Engineer: The target is a transcriptional regulator from Pseudomonadota: MSLNNVYQKAEETAAYLTVLANAKRIEIVCLLEDSEFSVGALADKVHLSQSALSQHLAKLRSQGLVATRRDGQTIYYRLACPLATRLLTMMQDDEQQLTH

The starting antibody Fv is: VH: QVQLVQSGSEVKKPGASVTVSCKASGYTFTSYNMHWVRQAPGQGLEWIGWIDPEDGETNYGQKFEDRVSMTRETSISTAYMELRSLRSDDTAVYYCLTLSLVFRPGFSYWGQGTLVTVSS VL: DIQMTQSPSTLSASVGDRVTITCRASQTIDNWLAWYQQKPGKAPNILIYKASKLQNGVPARFSGGGSGTEFTLTISGLQPDDFATYYCQQTDSRTWTFGQGTKVEIK

Predicted complex (target, then binder):
């Protein structure tokens, strides 16, 4: 819930932010805010090979940003970290915000 | 400021090859895929494929798979598209573009286009 | 590949008119659709992405609608600068496809 309670040490916060410091991982997180996706579907949307995408997903998993579920033989990814949602909402431009 | 600057127009005979270059500036070249699209005179847009500049992986449209090669040189932020075994219906303006429409605001930049003319 | 079909192919209109261009996908693409404007001799410029999101710097008279397989681009109060060719594009699959284009001409 609170940002202060999620990451208590500078090292842990730095590791978390380092995983987000990549344009393709930012796009993956943005896609997962809207819906769950299989690896194949994610690769199609971000235009990565499945091999490259799997490497990015592994980094996101290592910091708890994403989680998986199985449906039959297909693995789906979902966003697992509310902090990522809040950060990305704060950082994305919205034409409506220009009016404050 | 993001710019994609393409090589100049080319005139080729059927059966030859052409390579179009696209030099990127104003952003981190390896962060976004480079796409290639063409437009025959008076016609619509046709997607050719993309290259991931970070690892060199490519994805080509089925129509082009046997004749196209996309490469890049990261040290000079330049992408290349080679089209082989040219035919007269390959006459078109060829565009490079980088496009990311997931994160807001959208990232959409096109090169100025390169006219390739194939004639006997 | 996902087929994208635009209608009409050509549209004649006057300054001030409200025009609507339609794009149909051969299968659902949810909201993964973009609209472009192209003027002669120039590269296309993006207008709309994710079916309805207006790209920064694009005039508010442009709007996008629809989802799934049916999409529209609407220009409310057509201006002289809007006479151009418009393309839809799906970005749902690993291979992109464009509609065949709609030319908006002065009546």
């Amino acid at each position: 819930m609170s940002l202060n309670n999620v990451y208590q040490k500078a090292e842990e916060t730095a590791a978390y932010l380092t995983v987000l410091a990549n344009a393709k991982r930012i796009e993956i997180v943005c896609l997962l805010e809207d819906s769950e996706f299989s690896v194949g579907a994610l690769a199609d949307k971000v235009h990565l090979s499945q091999s490259a995408l799997s490497q990015h997903l592994a980094k996101l998993r290592s910091q708890g940003l994403v989680a998986t579920r199985r449906d039959g033989q297909t693995i789906y990814y979902r966003l697992a970290c509310p902090l990522a949602t809040r950060l990305l909402t704060m950082m994305q431009d919205d034409e409506q915000q220009l009016t404050h | 400021q993001v710019q994609l600057v393409q090589s100049g127009s080319e005139v080729k005979k059927p059966g030859a090859s052409v390579t179009v270059s696209c030099k990127a500036s104003g952003y981190t070249f390896t962060s976004y895929n480079m796409h290639w699209v063409r437009q025959a005179p008076g016609q619509g847009l046709e997607w050719i494929g993309w290259i991931d500049p970070e690892d060199g992986e490519t994805n080509y449209g089925q129509k082009f798979e046997d004749r196209v090669s996309m490469t890049r040189e990261t040290s000079i932020s330049t992408a290349y598209m080679e089209l082989r075994s040219l035919r007269s219906d390959d006459t078109a303006v060829y565009y490079c573009l980088t496009l990311s429409l997931v994160f807001r605001p959208g990232f959409s930049y096109w090169g100025q286009g390169t006219l390739v003319t194939v004639s006997s | 590949d996902i087929q994208m079909t635009q209608s009409p192919s050509t549209l004649s209109a006057s300054v001030g008119d409200r025009v609507t261009i339609t794009c149909r996908a051969s299968q659902t693409i949810d909201n993964w659709l973009a609209w472009y404007q192209q003027k002669p001799g120039k590269a296309p410029n993006i207008l709309i992405y994710k079916a309805s999101k207006l790209q920064n710097g694009v005039p508010a008279r442009f709007s996008g609608g629809g989802s799934g397989t049916e999409f529209t681009l609407t220009i409310s109060g057509l201006q002289p600068d809007d006479f151009a060719t418009y393309y839809c594009q799906q970005t749902d699959s690993r291979t992109w496809t464009f509609g065949q284009g709609t030319k908006v001409e002065i009546k």

How does it sit?

Analyst: Every structure and binding outcome here is computed, not measured. H: and L: mark the antibody's heavy and light chains, unprefixed residues are the target's, and numbering is sequential along each chain. CDR-H3 lies against the helix bearing Ile26, Glu27, Cys30 and Leu31. CDR-L3 meets Asp44, Lys45 and the loop residue His47, which the heavy chain also contacts.

Engineer: H:Asn33 in CDR-H1 hydrogen-bonds to Lys24 and the His47 backbone. Is H:N33L worth pursuing?

Analyst: No, predicted binding is far worse, with no reliable pose. Leucine's side chain cannot make either bond, which probably explains it.

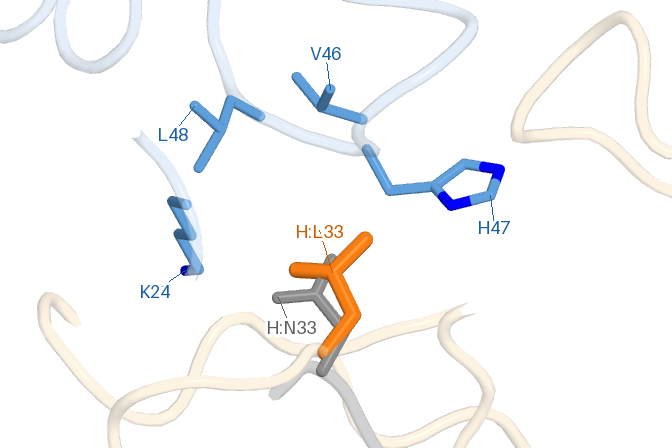
H:N33L overlaid on the earlier pose near Lys24 and His47, with the old side chain gray, the new orange and target residues blue. In every panel, a dashed line is a polar contact in that particular model; only those that persist from model to model count as bonds in the text.

Engineer: L:Gln55 in CDR-L2 has no stable target contact. What happens to binding with L:Q55H?

Analyst: It likely stays put. Histidine doesn't engage the target either, and the edit isn't kept.

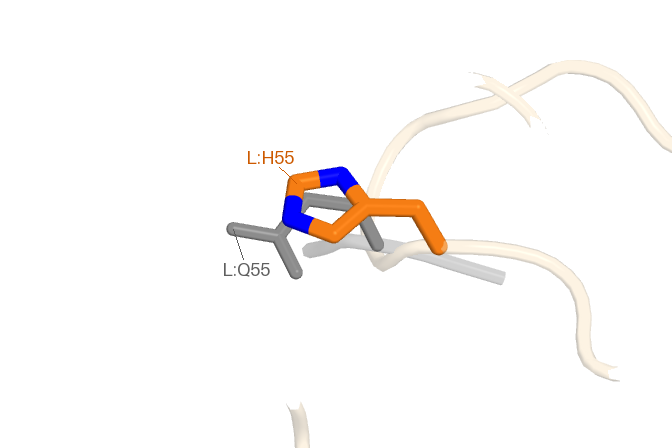
L:Q55H, with no target residue close enough to draw.

Engineer: L:Ser93 in CDR-L3 grazes Asp44 and His47. Would L:S93N make a stronger or weaker binder?

Analyst: Neither; the prediction is comparable. Its backbone hydrogen-bonds to His47, but that needs no particular side chain. Serine stays.

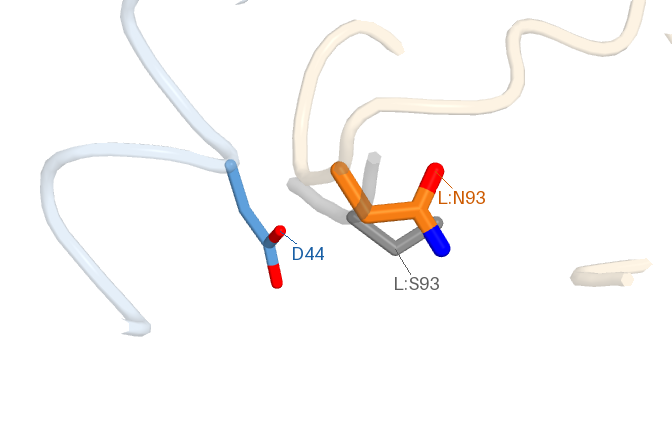
L:S93N beside Asp44.

Engineer: Next door, L:Arg94 rests against Asp44. Is L:R94E worth pursuing?

Analyst: No, it is predicted to bind far worse, and no dependable pose emerges. Replacing a positive charge with a negative one beside Asp44 plausibly causes repulsion.

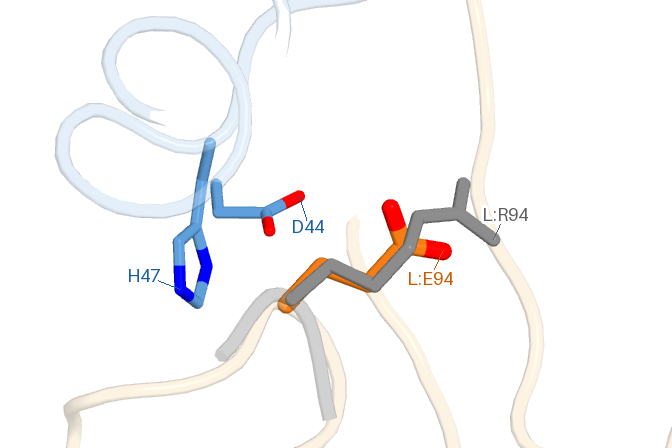
L:R94E with Asp44 and His47.

Engineer: What happens with H:N33F, at the asparagine bonded to Lys24 and His47?

Analyst: Binding likely drops sharply, and the pose is uncertain. Like leucine, phenylalanine is bulkier and nonpolar, suggesting this spot needs compact hydrogen bonding.

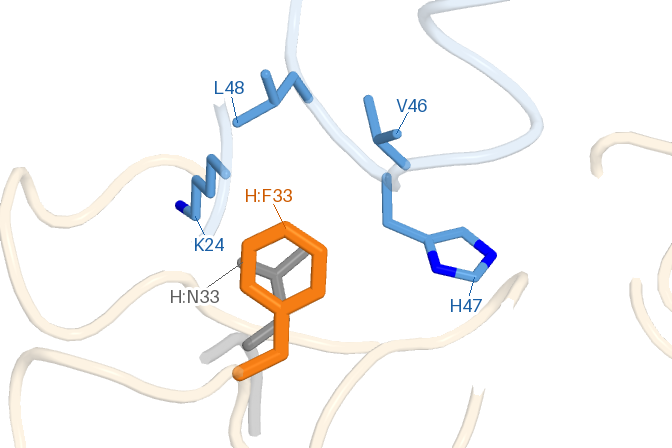
H:N33F overlaid on the earlier pose near Lys24 and His47.

Engineer: H:N33L+H:P105N changes that same asparagine and a CDR-H3 proline without steady target contact. Stronger or weaker?

Analyst: Much weaker in the prediction, again without a trustworthy pose. H:N33L did that alone, so the proline edit offers no rescue and its own effect is unknown.

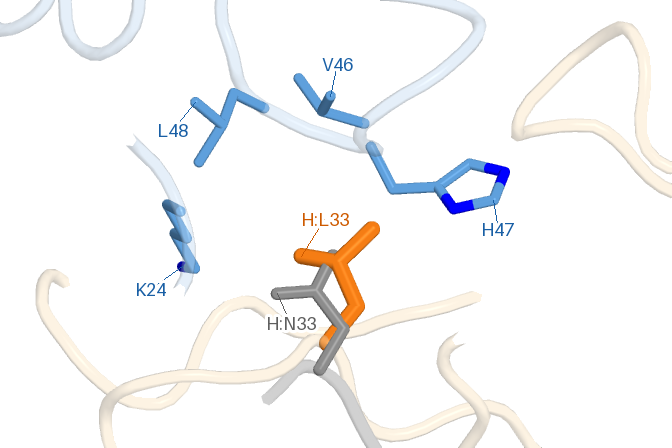
H:N33L from the paired variant, overlaid on the earlier pose near Lys24 and His47.

Engineer: H:Ser31 in CDR-H1 only brushes Ala23 and Lys24. Is H:S31N worth pursuing?

Analyst: No, modelled binding is worse. Asparagine packs against Ala23, so the contacts don't explain the loss.

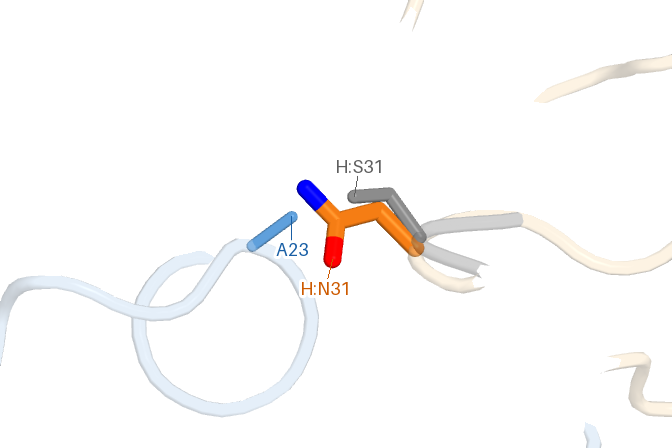
H:S31N beside Ala23.

Engineer: L:Trp96 in CDR-L3 packs against His47 and hydrogen-bonds to it. What happens with L:W96V?

Analyst: Binding likely goes up, and this becomes the working design. Valine hardly reaches His47, but L:Thr91 now packs there and adds a backbone hydrogen bond, while H:Phe103 meets Glu27. H:His35 loses its packing on His47, and L:Asp92 its backbone bond to Lys45. Removing the large ring may let His47 settle better against CDR-L3.

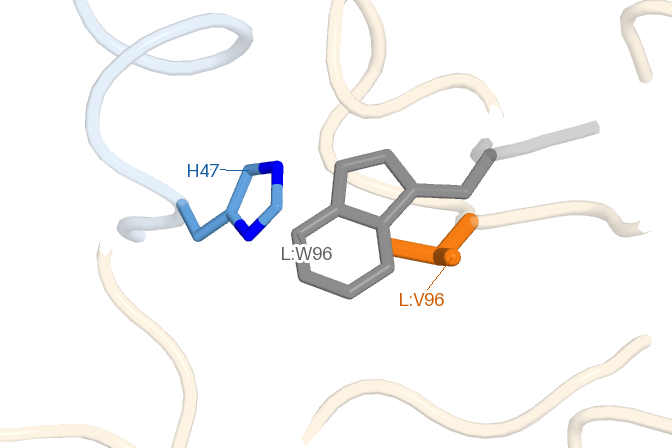
L:W96V beside His47.

Engineer: H:Asp55 in CDR-H2 skims Ala52, and H:Val102 in CDR-H3 now packs against Glu27. Is H:D55N+H:V102I stronger or weaker?

Analyst: Stronger, by prediction, and both edits join the working design. Asparagine still only skims Ala52, while isoleucine reaches Glu27, Leu31 and Val46. H:Arg104 picks up packing on Gln92, and H:Phe103 leaves Glu27. Fuller hydrophobic packing could explain the gain, but neither edit is tested alone.

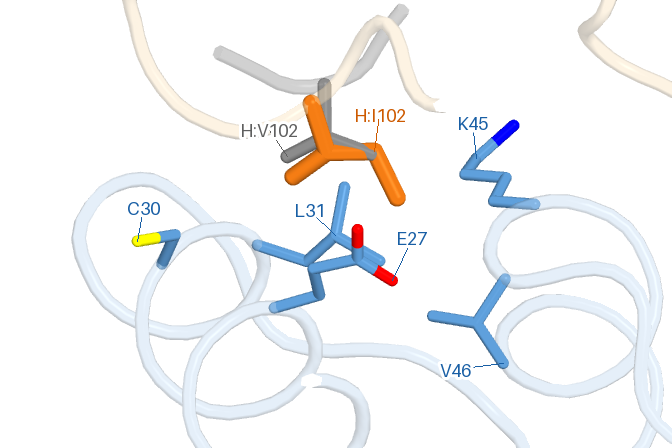
H:V102I among Glu27, Cys30, Leu31, Lys45 and Val46.

Engineer: L:Thr91 holds His47 through packing and a backbone hydrogen bond. Is L:T91D worth pursuing?

Analyst: No, computed binding is far worse. Aspartate hydrogen-bonds to His47 but loses the packing, and the backbone bond between L:Arg94 and Asp44 disappears. A charge in this close-fitting spot may unsettle the loop.

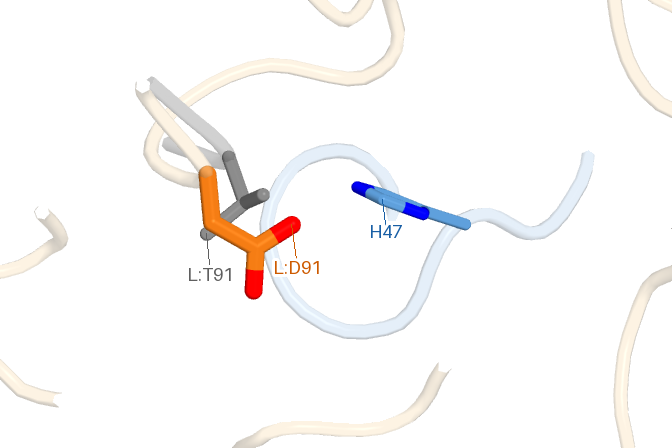
L:T91D beside His47.

Engineer: L:Ser93 now bonds to His47 through its backbone. What happens with L:S93E?

Analyst: Binding likely goes down, although that bond survives. Neutral asparagine was tolerated earlier, so negative charge near Asp44 may be the trouble.

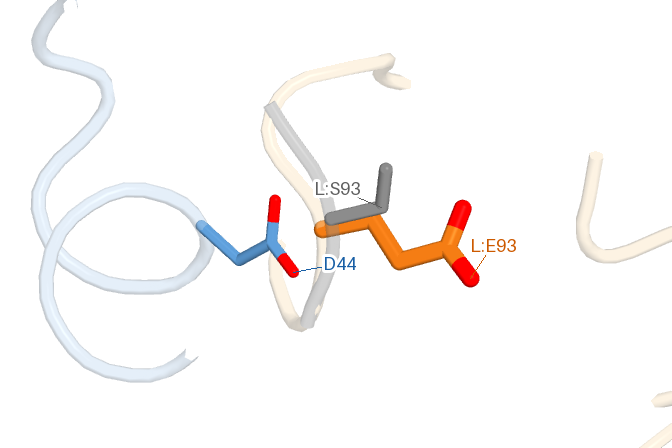
L:S93E beside Asp44.

Engineer: L:Asp92 forms a salt bridge with Lys45. Is L:D92E stronger or weaker?

Analyst: Neither; predicted binding is comparable. Glutamate keeps the bridge and adds packing on Lys45, suggesting charge matters more than length. Aspartate stays.

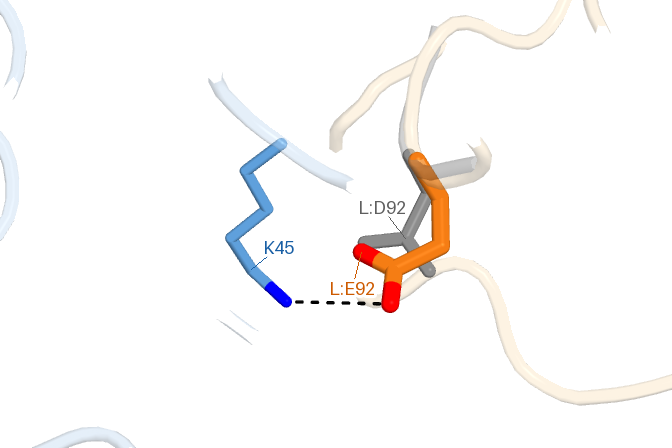
L:D92E beside Lys45.

Engineer: L:Arg94 now packs against Ala43, Asp44 and His47, with both a salt bridge and a backbone-to-backbone hydrogen bond to Asp44. Is L:R94Y worth pursuing?

Analyst: No, it is expected to bind far worse. Tyrosine retains only packing on Asp44, and L:Thr91 loses its hold on His47. Along with the glutamate result, this suggests arginine's charge and reach anchor the loop.

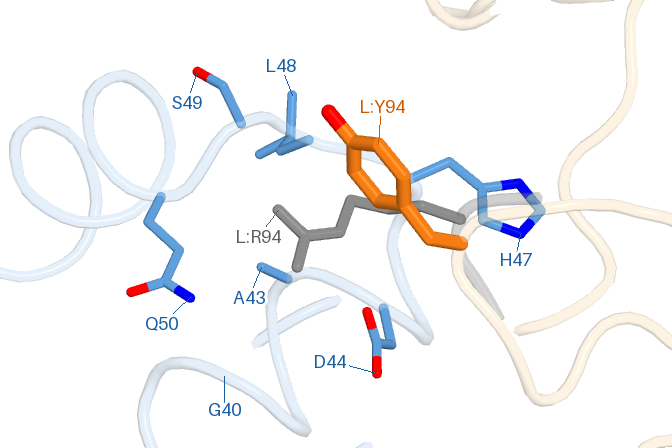
L:R94Y near Ala43, Asp44 and His47.

Engineer: H:Ser31 lightly touches Ala23 and Lys24, while H:Ser100 in CDR-H3 hydrogen-bonds to Glu27. What happens with H:S31T+H:S100F?

Analyst: Binding likely falls steeply. Threonine remains peripheral, and phenylalanine trades the Glu27 bond for packing. H:Tyr32 loses Ala23, and H:Ile102 loses Val46. The ring may push the loops out of place, though the two edits' effects can't be separated.

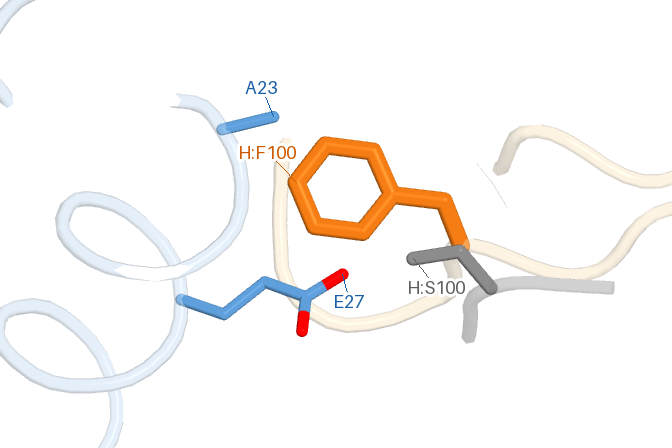
H:S100F with Ala23 and Glu27.

Engineer: H:Phe107 in CDR-H3 makes no lasting target contact. Is H:F107I stronger or weaker?

Analyst: Stronger in the prediction, so it enters the working design. Isoleucine has no steady contact either, but L:Asp30 in CDR-L1 gains a salt bridge to Lys45. The effect looks indirect, perhaps through loop shape or packing between the antibody chains.

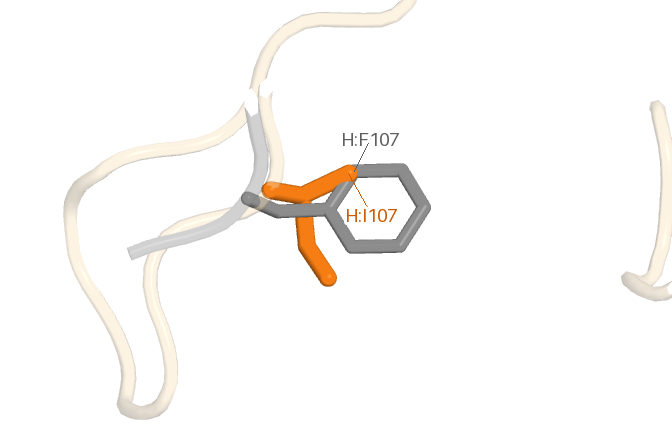
H:F107I, with no target residue close enough to draw.

Engineer: H:Tyr32 in CDR-H1 rests on Ala23, and H:Ile102 now contacts Glu27, Cys30, Leu31 and Val46. Is H:Y32W+H:I102F worth pursuing?

Analyst: No, predicted binding is worse. Tryptophan still meets Ala23, while phenylalanine loses Cys30 and keeps the rest. The larger rings may fit less well, but either edit could be responsible.

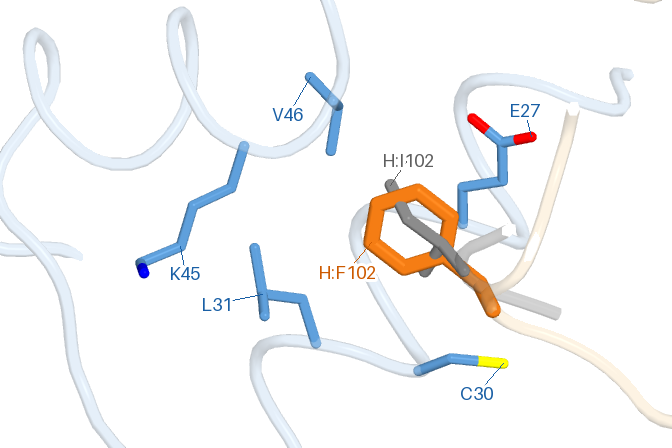
H:I102F among Glu27, Cys30, Leu31, Lys45 and Val46.

Engineer: Which design comes out best overall?

Analyst: The one carrying H:D55N+H:V102I+H:F107I+L:W96V, which has a confidently modelled interface and is predicted to bind far better than the start: VH: QVQLVQSGSEVKKPGASVTVSCKASGYTFTSYNMHWVRQAPGQGLEWIGWIDPENGETNYGQKFEDRVSMTRETSISTAYMELRSLRSDDTAVYYCLTLSLIFRPGISYWGQGTLVTVSS VL: DIQMTQSPSTLSASVGDRVTITCRASQTIDNWLAWYQQKPGKAPNILIYKASKLQNGVPARFSGGGSGTEFTLTISGLQPDDFATYYCQQTDSRTVTFGQGTKVEIK

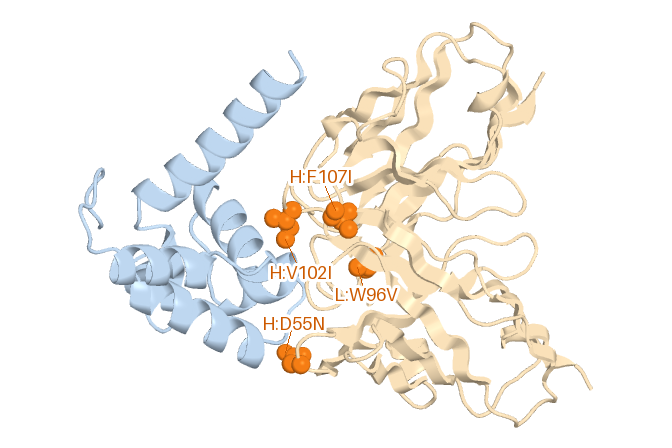
The final complex, target pale blue and binder pale orange, with side chains that differ from the start as orange spheres.

Engineer: What does this target want from a binder?

Analyst: The predictions favor close, polar recognition around His47. H:Asn33 bonds to its backbone and to Lys24, while compact, uncharged L:Thr91 and the L:Ser93 backbone also hold it. Valine is preferred over tryptophan at L:96. Charges should complement the neighboring helix, with L:Arg94 facing Asp44, and acids at L:30 and L:92 facing Lys45.

In CDR-H3, they favor small, polar H:Ser100 at Glu27, branched hydrophobic H:Ile102 against Cys30, Leu31 and Val46, and isoleucine away from the interface at H:107. H:Phe103 on Ile26, Cys30 and Leu88, H:Trp50 on His47 and Leu48, and H:Arg104 bridging to Glu95 also support the modelled interface, though no variant tests them.

They argue against hydrophobic replacements at H:33, acids at L:91, L:93 or L:94, and tyrosine at L:94. Added aromatic bulk at H:32, H:100 or H:102 also looks unfavorable, though that evidence comes only from paired edits.